A binder for this site on a Pseudomonas intradiol ring-cleavage dioxygenase domain-containing protein faced a mixed surface: nonpolar side chains lay among charged residues and exposed backbone groups, which are costly to strip of water unless given a new partner. All structures and binding outcomes described here were computed, and none came from an experiment.

Target sequence: MEEQSTSGLDQESVSRTRAKMCVFSPEQIAGPYFRNDKLQRSDVTEGVAGIPLQLNLRIVNSTTCQSVEGVLVDIWHCDSKGRYSGWSEVDPDKEAPSGEIGSIPRTDEDSYLRGCGFTDKNGNRSFRTIFPGFYAGRATHVHVAVRKPGDNEDRHVAYVGQLYFPELISSRVNETHAYVGRKIARLTNAQDEIYSEMQGLGTLLDVGWIHRGTTEERLLGSVVIGIDPDAFSEYIKPEDFDKDTV

Starting minibinder, 93 residues: DEEFEFLFDFEDLSPEELEEAVFMSLRRFLFDGDDDDDEDELIELLARFAPRFGVDTDDFRKVFRELLDAAADGEYNVNDVFQELMRRFFEDR

This is the structural model for those sequences.
């Protein structure tokens, strides 16, 4: 039983190959709950209950692998019970009638779990938030958009995606007191059609605990998002910014 | 440096959890890895799962290195390497 090991697979060539690879992140739909509040802040919690989560996002140019400084990154997600600020009265246990921006009338003026900010010289943007709950038809996720600032009144959206969580983490978090008591079953990532059909694995967060056993204990979710900063995403168009009506 | 703990015990993962763990390990390594020792560690880590899918461990190592060689020409990004690896070893996607 001698397996031919090809001597052509030397360690040097493999190492140089790795150094040239870039991230090319898939896009996903924006859903119906996007809002242009321009709440520039790193802490988006507004005190809502949930497991503390720090998101470390790094934006890179998918062609050059270089960090993208000065782009505007938005996040939005539901609370521990599956409710979005602005739509807190929408029942999270019932599937939404439409996934289009502007399709669901607002029910309130809340702003929790929404925020934006610019990437630094290393392409980094961090947010403090909570681990999201879930709602009917969807696995646990965070919405993200990346905009080219100053272009068309910040309406040039270059990237829209959804950040997903490792199933092992999601299953354990959903056993804790802020997340229990739901009337519907939680979908895993594999059961979510958007995840499955739009390459959701490509925007899966790396998640781990940090500062365990201290008052600063929290989940850390991180991902590198590779984009074309000059692209125009089909999932949030300039005209969609005018659809936020009460 | 940040203290960062991966949450994986690879031996008890469901098929979905295993696919996620493989992807995250590959992505982290391919984007952040910096030498040949890191690559060998990744290959050996992932090769532990090959028998669970009916794949010979040496065949896995060989295929994985071939994919890395093909990517040297700039034809594959991280997602391409992962998808081809999964296609060759998981058959169902």
């Amino acid at each position: 039983m001698e397996e031919q090991s090809t001597s052509g697979l030397d360690q040097e060539s493999v190492s140089r190959t790795r150094a040239k690879m870039c991230v090319f992140s898939p896009e996903q739909i924006a859903g119906p709950y996007f809002r242009n509040d321009k709440l520039q802040r790193s802490d988006v919690t507004e005190g809502v209950a949930g497991i503390p989560l720090q998101l470390n996002l790094r934006i890179v140019n998918s062609t050059t692998c270089q960090s993208v400084e000065g782009v505007l990154v938005d996040i939005w997600h539901c609370d521990s019970k599956g409710r979005y600020s602005g739509w807190s009265e929408v029942d999270p246990d019932k599937e939404a009638p439409s996934g289009e921006i502007g399709s669901i009338p607002r029910t309130d003026e809340d702003s929790y779990l929404r925020g934006c900010g610019f990437t630094d010289k290393n392409g980094n943007r961090s947010f403090r938030t909570i681990f999201p709950g879930f709602y009917a038809g969807r696995a646990t996720h965070v919405h993200v958009a990346v905009r080219k600032p100053g272009d068309n009144e910040d309406r040039h959206v270059a990237y829209v995606g959804q950040l997903y969580f490792p199933e092992l983490i999601s299953s354990r978090v959903n056993e804790t007191h802020a997340y229990v008591g739901r009337k519907i079953a939680r979908l895993t990532n594999a059961q979510d059609e958007i995840y499955s059909e739009m390459q959701g694995l490509g925007t899966l967060l790396d998640v781990g605990w940090i500062h365990r056993g201290t008052t600063e204990e929290r989940l850390l979710g991180s991902v590198v998002i590779g984009i074309d900063p000059d692209a125009f995403s089909e999932y949030i168009k300039p005209e969609d910014f005018d659809k936020d009506t009460v | 440096d940040e203290e960062f703990e991966f949450l994986f015990d690879f031996e008890d993962l469901s098929p979905e959890e295993l696919e996620e763990a493989v992807f995250m390990s590959l992505r982290r390594f391919l984007f952040d890895g910096d030498d040949d020792d890191d690559e060998d560690e990744l290959i050996e880590l992932l090769a532990r799962f090959a028998p669970r899918f009916g794949v010979d461990t040496d065949d896995f190592r060989k295929v994985f290195r071939e994919l890395l060689d093909a990517a040297a020409d700039g034809e594959y990004n991280v997602n391409d390497v992962f998808q081809e690896l999964m296609r060759r070893f998981f058959e169902d996607r």

Each trial mutated the best design so far, called the reference, and was compared with it.

## Trial 1

L7F+E16R+F29L was predicted to diminish binding and was dropped. The binder's Phe7 reached further than leucine had, to target Leu168, Arg172 and Trp209. In helix 1, however, Arg16 lost the glutamate's hydrogen bonds to target Thr188 and the Asn189 and Ala190 backbone, while Leu29 let go of target Arg18. These losses may have outweighed relief of the repulsion from target Glu167.

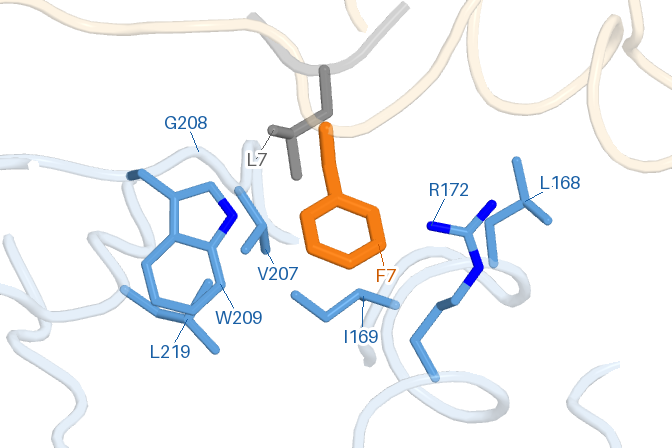
L7F, with the old side chain gray, the new one orange, and target residues including Leu168, Arg172 and Trp209 blue. Only one of the repeated predictions is pictured each time, with dashes for its possible hydrogen bonds; some don't hold up in repeat predictions, and the text doesn't count them.

## Trial 2

D69E left predicted binding about the same and was not kept. Neither acid made steady target contact from this position in helix 3. The pose shifted, bringing binder Ala72 against target Arg18 and binder Val78 against target Met21, without evident benefit.

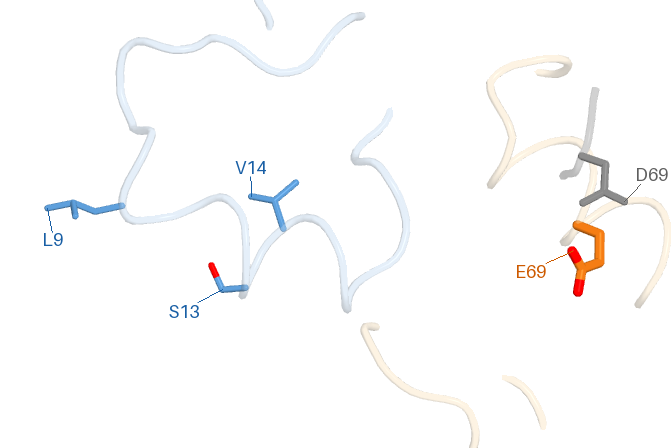
D69E, shown with target Leu9, Ser13 and Val14.

## Trial 3

F23Y+D34A+V81F was predicted to boost binding and became the reference. In binder helix 4, Phe81 reached target Met21, where valine had made no steady contact. Binder Tyr23 still lay against target Leu201 and Gly202, and loop residue Ala34 only grazed target Arg18. An aromatic ring covering methionine was a plausible source of the gain, but no mutation was isolated. The pose also shifted, breaking the salt bridge from binder Arg27 to target Asp206.

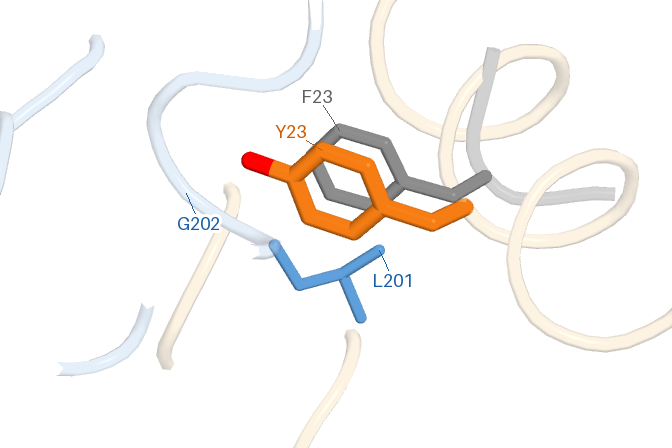
F23Y beside target Leu201 and Gly202.

## Trial 4

The combination F4I+E5D+F31V diminished predicted binding, so the reference stood. In helix 1, binder Phe31 had spanned target Cys22, Val23, Cys65 and Val224; the smaller valine held only Val23. In the binder's opening loop, Ile4 gave up target Leu220 and Asp5 had no steady partner. Reduced nonpolar burial was a reasonable explanation, though no single mutation could be blamed.

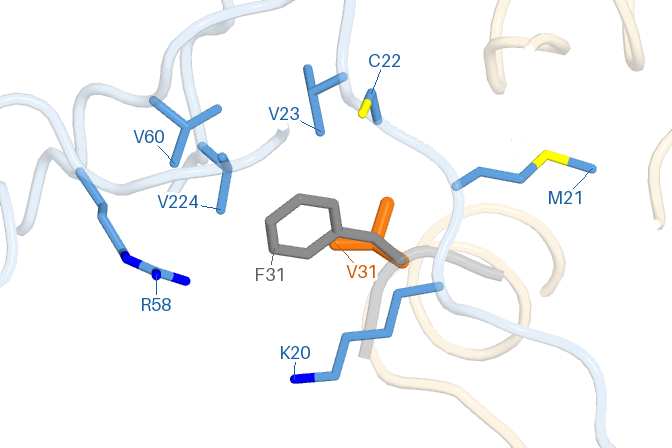
F31V with target Cys22, Val23, Val60 and Val224.

## Trial 5

E2Y+E3K+F4I made little difference to predicted binding and was set aside. Binder Tyr2 settled against target Ile210, Lys3 made no lasting contact, and Ile4 again lost target Leu220. Either these changes cancelled or the binder's opening loop contributed little.

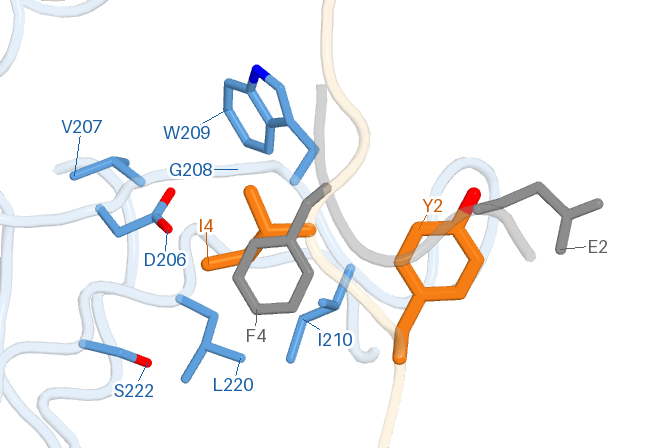
E2Y and F4I near target Ile210 and Leu220, with the old binder laid onto the new pose.

## Trial 6

With E39D, predicted binding was essentially unchanged, as was the reference. The shorter acid in binder helix 2 preserved the salt bridge to target Arg18 and also rested against it, so this charge pair apparently tolerated either length.

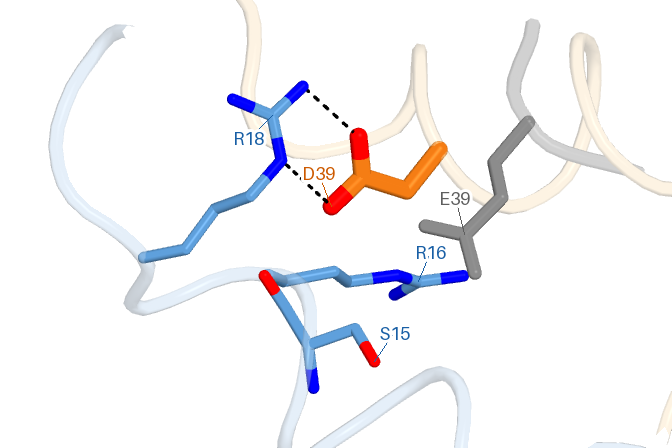
E39D with target Ser15, Arg16 and Arg18.

## Trial 7

E39L was predicted to boost binding and was carried forward. Leucine traded the salt bridge with target Arg18 for nonpolar contact with Ala19. Binder Ala34 gained a backbone-to-backbone hydrogen bond with that same alanine, and binder Phe31 reached target Val60. Exposed salt bridges often yield little because water solvates both partners well, and a closer fit against this target loop seemed to be worth more.

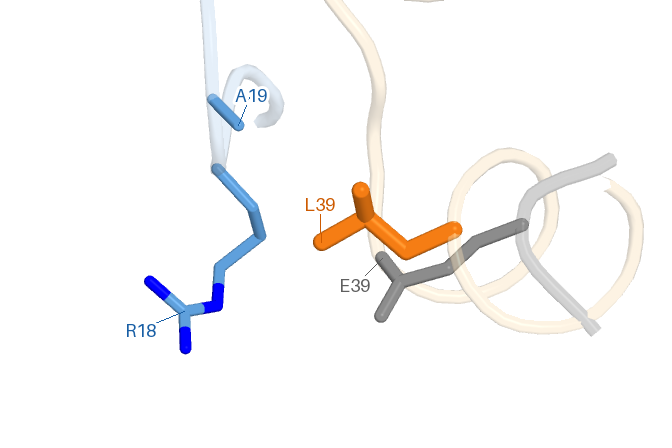
E39L beside target Arg18 and Ala19.

## Trial 8

E16M was neutral for predicted binding and was not adopted. Binder Glu16 had hydrogen-bonded to target Thr188 and the Ala190 backbone while sitting near the like-charged Glu167. Methionine lay against all of these and target Asn189. Its packing and lack of charge may have offset the lost hydrogen bonds.

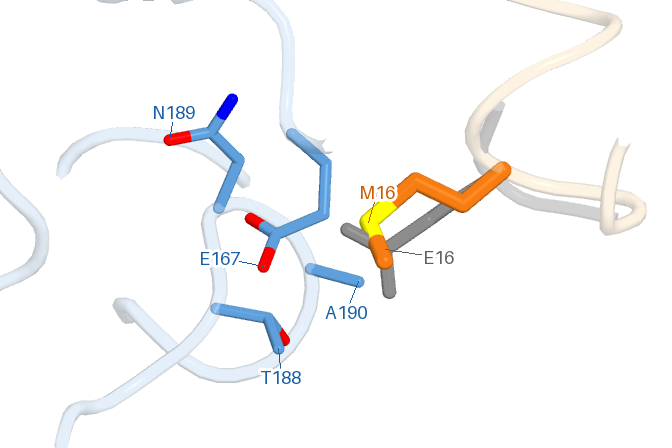
E16M among target Glu167, Thr188, Asn189 and Ala190.

## Trial 9

E16W+R28Y+G33W was predicted to diminish binding and was discarded. Binder Trp16 retained only target Ala190, and Tyr28 lost the arginine's salt bridge to target Asp206, although binder Arg27 took up that pairing. Loop residue Trp33 covered target Arg18 and Ala19, but the neighbouring binder Ala34 lost its backbone hydrogen bond. Aromatic bulk seemed a poor substitute for the polar interactions displaced.

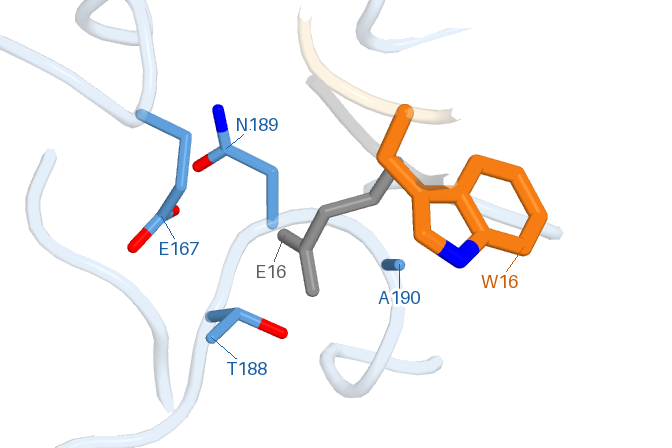
E16W with target Glu167, Thr188, Asn189 and Ala190.

## Trial 10

After M24I+F31V+D35T, predicted binding stayed level and the reference was retained. Binder Ile24 kept the methionine's partners, target Leu204 and Asp206, and Thr35 remained peripheral. Binder Val31 covered less than phenylalanine but this time held target Val224 as well as Val23. Binder Arg27 gained contact with target Val223 and a hydrogen bond to the Ser222 backbone, perhaps compensating for the missing ring.

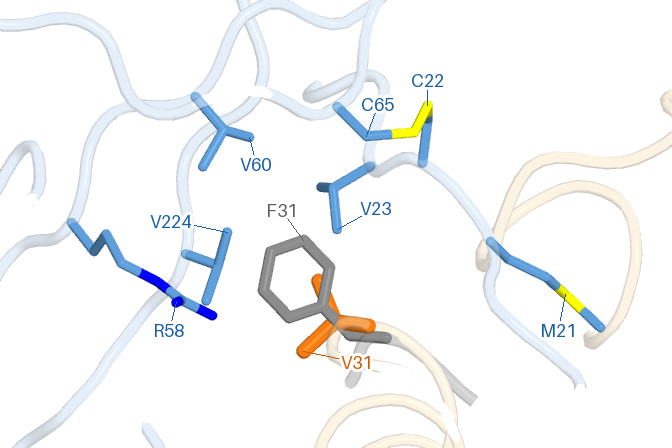
F31V facing target Cys22, Val23, Val60, Cys65 and Val224.

## Trial 11

N77I had no clear effect on predicted binding and was left behind. This binder loop position stayed against target Phe24 and exchanged Val23 for Cys22. Greater hydrophobicity appeared merely to rearrange the contacts.

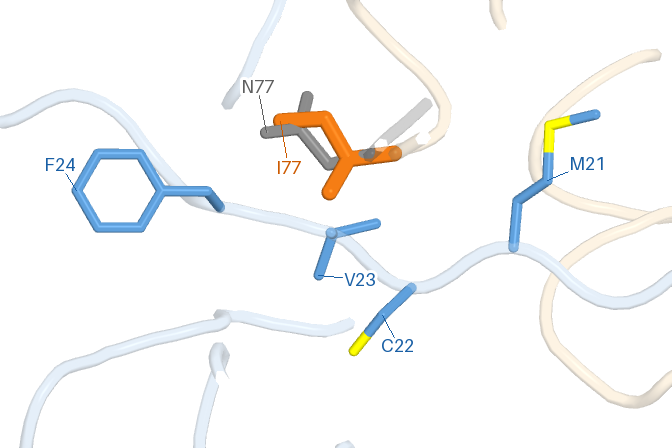
N77I alongside target Met21 through Phe24.

## Trial 12

E20L+R27Q+R28A was predicted to diminish binding sharply and was rejected. Binder Glu20 had hydrogen-bonded to target Asn189 and the Glu167 backbone; leucine could do neither and touched only target Leu204. Binder Gln27 lost the arginine's hydrogen bond to the Leu204 backbone, and Ala28 lost the salt bridge to target Asp206. The pose shifted, and binder Glu16 shed its hydrogen bonds too. Together, the replaced side chains had probably held helix 1 in register.

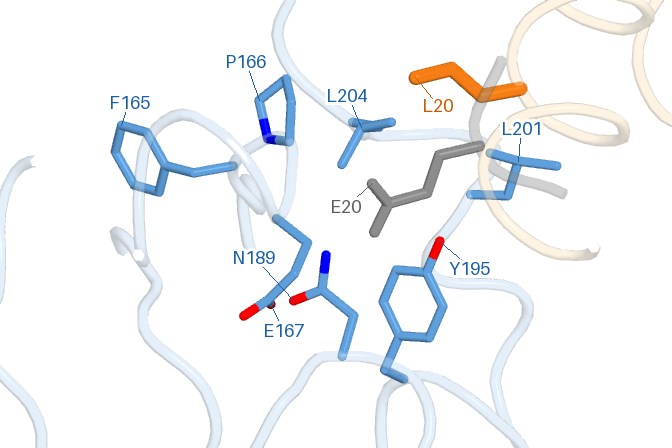
E20L with target Pro166, Glu167, Asn189 and Leu204.

## Trial 13

Y23W+G33L+D35Y diminished binding in the prediction, leaving the reference in place. Binder Trp23 added contact with target Leu204 and a hydrogen bond to the Leu201 backbone, while Tyr35 met target Thr17. Binder Leu33 found no steady partner, and Ala34 lost its backbone bond to target Ala19. That bond had now vanished in both trials replacing Gly33, suggesting that the binder loop relied on glycine's conformational freedom.

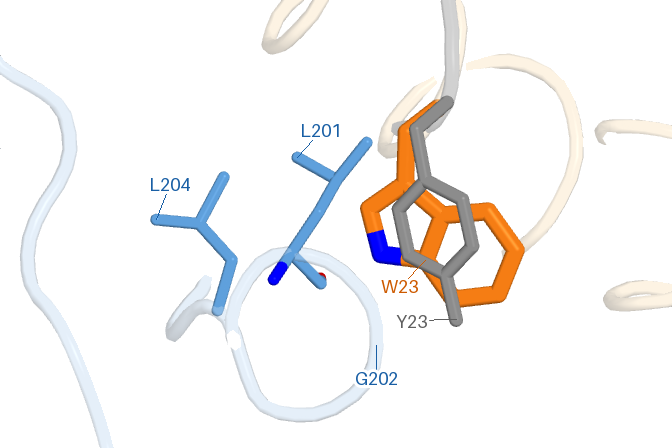
Y23W beside target Leu201, Gly202 and Leu204.

## Trial 14

F4I alone left predicted binding much as it was and was not retained. Binder Phe4 had leaned on target Asp206 in this reference, whereas isoleucine made no steady contact. The ring appeared dispensable, which made F4I a less likely cause of the decline in trial 4.

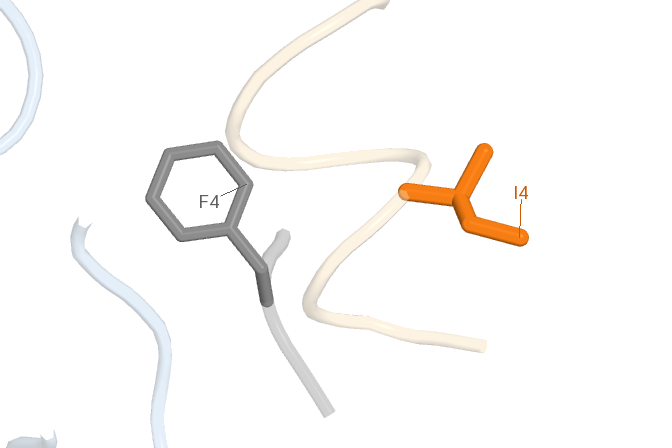
F4I, with the old binder laid onto the new pose and no target residue close enough to draw.

## Trial 15

E2R was predicted to neither boost nor diminish binding appreciably, so the reference stayed. Both side chains only brushed target Trp209, consistent with charge mattering little at this end of the binder.

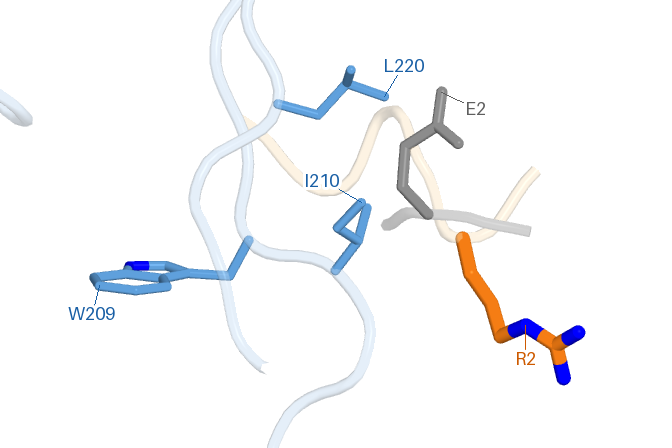
E2R near target Trp209, Ile210 and Leu220.

## Trial 16

D1S+M24I+A72L boosted predicted binding and became the reference. In binder helix 3, Leu72 reached target Ala19 and Met21, where alanine had made no steady contact. Binder Ser1 stayed off the interface, and Ile24 kept target Leu204 and Asp206. Binder Arg27 again engaged target Ser222 and Val223, and the binder's Gly33 backbone hydrogen-bonded to target Arg18. Added nonpolar burial was a plausible explanation, but A72L was not tested alone.

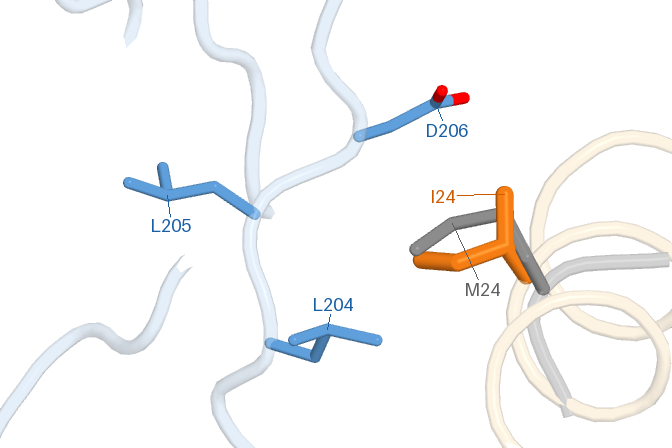
M24I with target Leu204, Leu205 and Asp206.

## Trial 17

For F6Y+D35T+N77D, the prediction was greatly diminished binding, and the mutations were dropped. Binder Asp35 formed a salt bridge with target Arg18 in this reference, unlike that of trial 10, and threonine removed it. Binder Tyr6 gained target Leu168 and Asp77 hydrogen-bonded to the target's Phe24 backbone, but binder Leu30 lost its backbone bond to target Met21. These losses, and a charge placed against target Val23 and Phe24, may have contributed, though the contacts did not fully explain so large a drop.

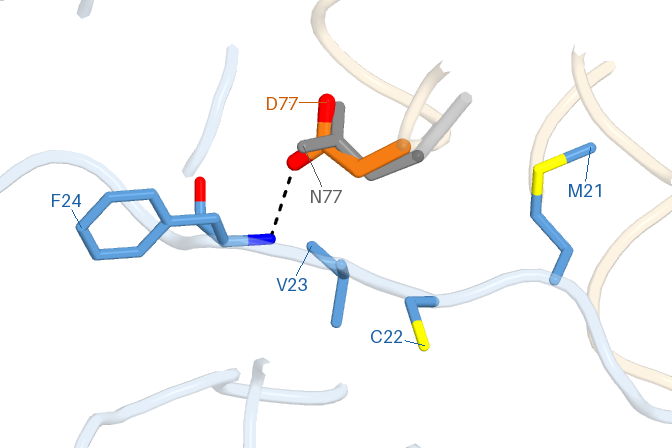
N77D alongside target Met21, Cys22, Val23 and Phe24.

## The final design

The best design came from trial 16 and carried D1S+F23Y+M24I+D34A+E39L+A72L+V81F. Together, these mutations were predicted to boost binding greatly over the start.

Final sequence: SEEFEFLFDFEDLSPEELEEAVYISLRRFLFDGADDDDLDELIELLARFAPRFGVDTDDFRKVFRELLDAALDGEYNVNDFFQELMRRFFEDR

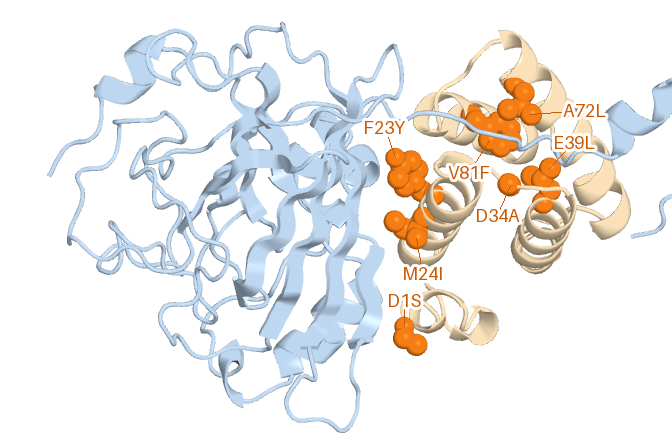
The final complex, with the target pale blue, the binder pale orange, and side chains that differ from the start as orange spheres.

## What the predictions favored

Binder helix 1 carried much of the interface. The predictions favored keeping Glu20, Arg27 and Arg28 as a polar set directed at target Asn189, Asp206 and exposed backbone. Around them, the binder was suited by an aromatic residue at 23, methionine or isoleucine at 24, and phenylalanine at 31, although valine there was tolerated in one combination. Position 16 accepted glutamate or methionine, while arginine and tryptophan appeared only in combinations that fared worse.

Every improvement added nonpolar contact with target Ala19 or Met21, through binder Leu39, Leu72 or Phe81, though only E39L was isolated. The favored design also paired with this target loop through the backbone of binder Leu30 and Ala34.

The predictions argued against stripping the polar set from helix 1 and, more tentatively, against putting bulk at binder Gly33 or removing the Asp35 salt bridge while charging position 77. Mutations near the binder's N-terminus offered no clear gain.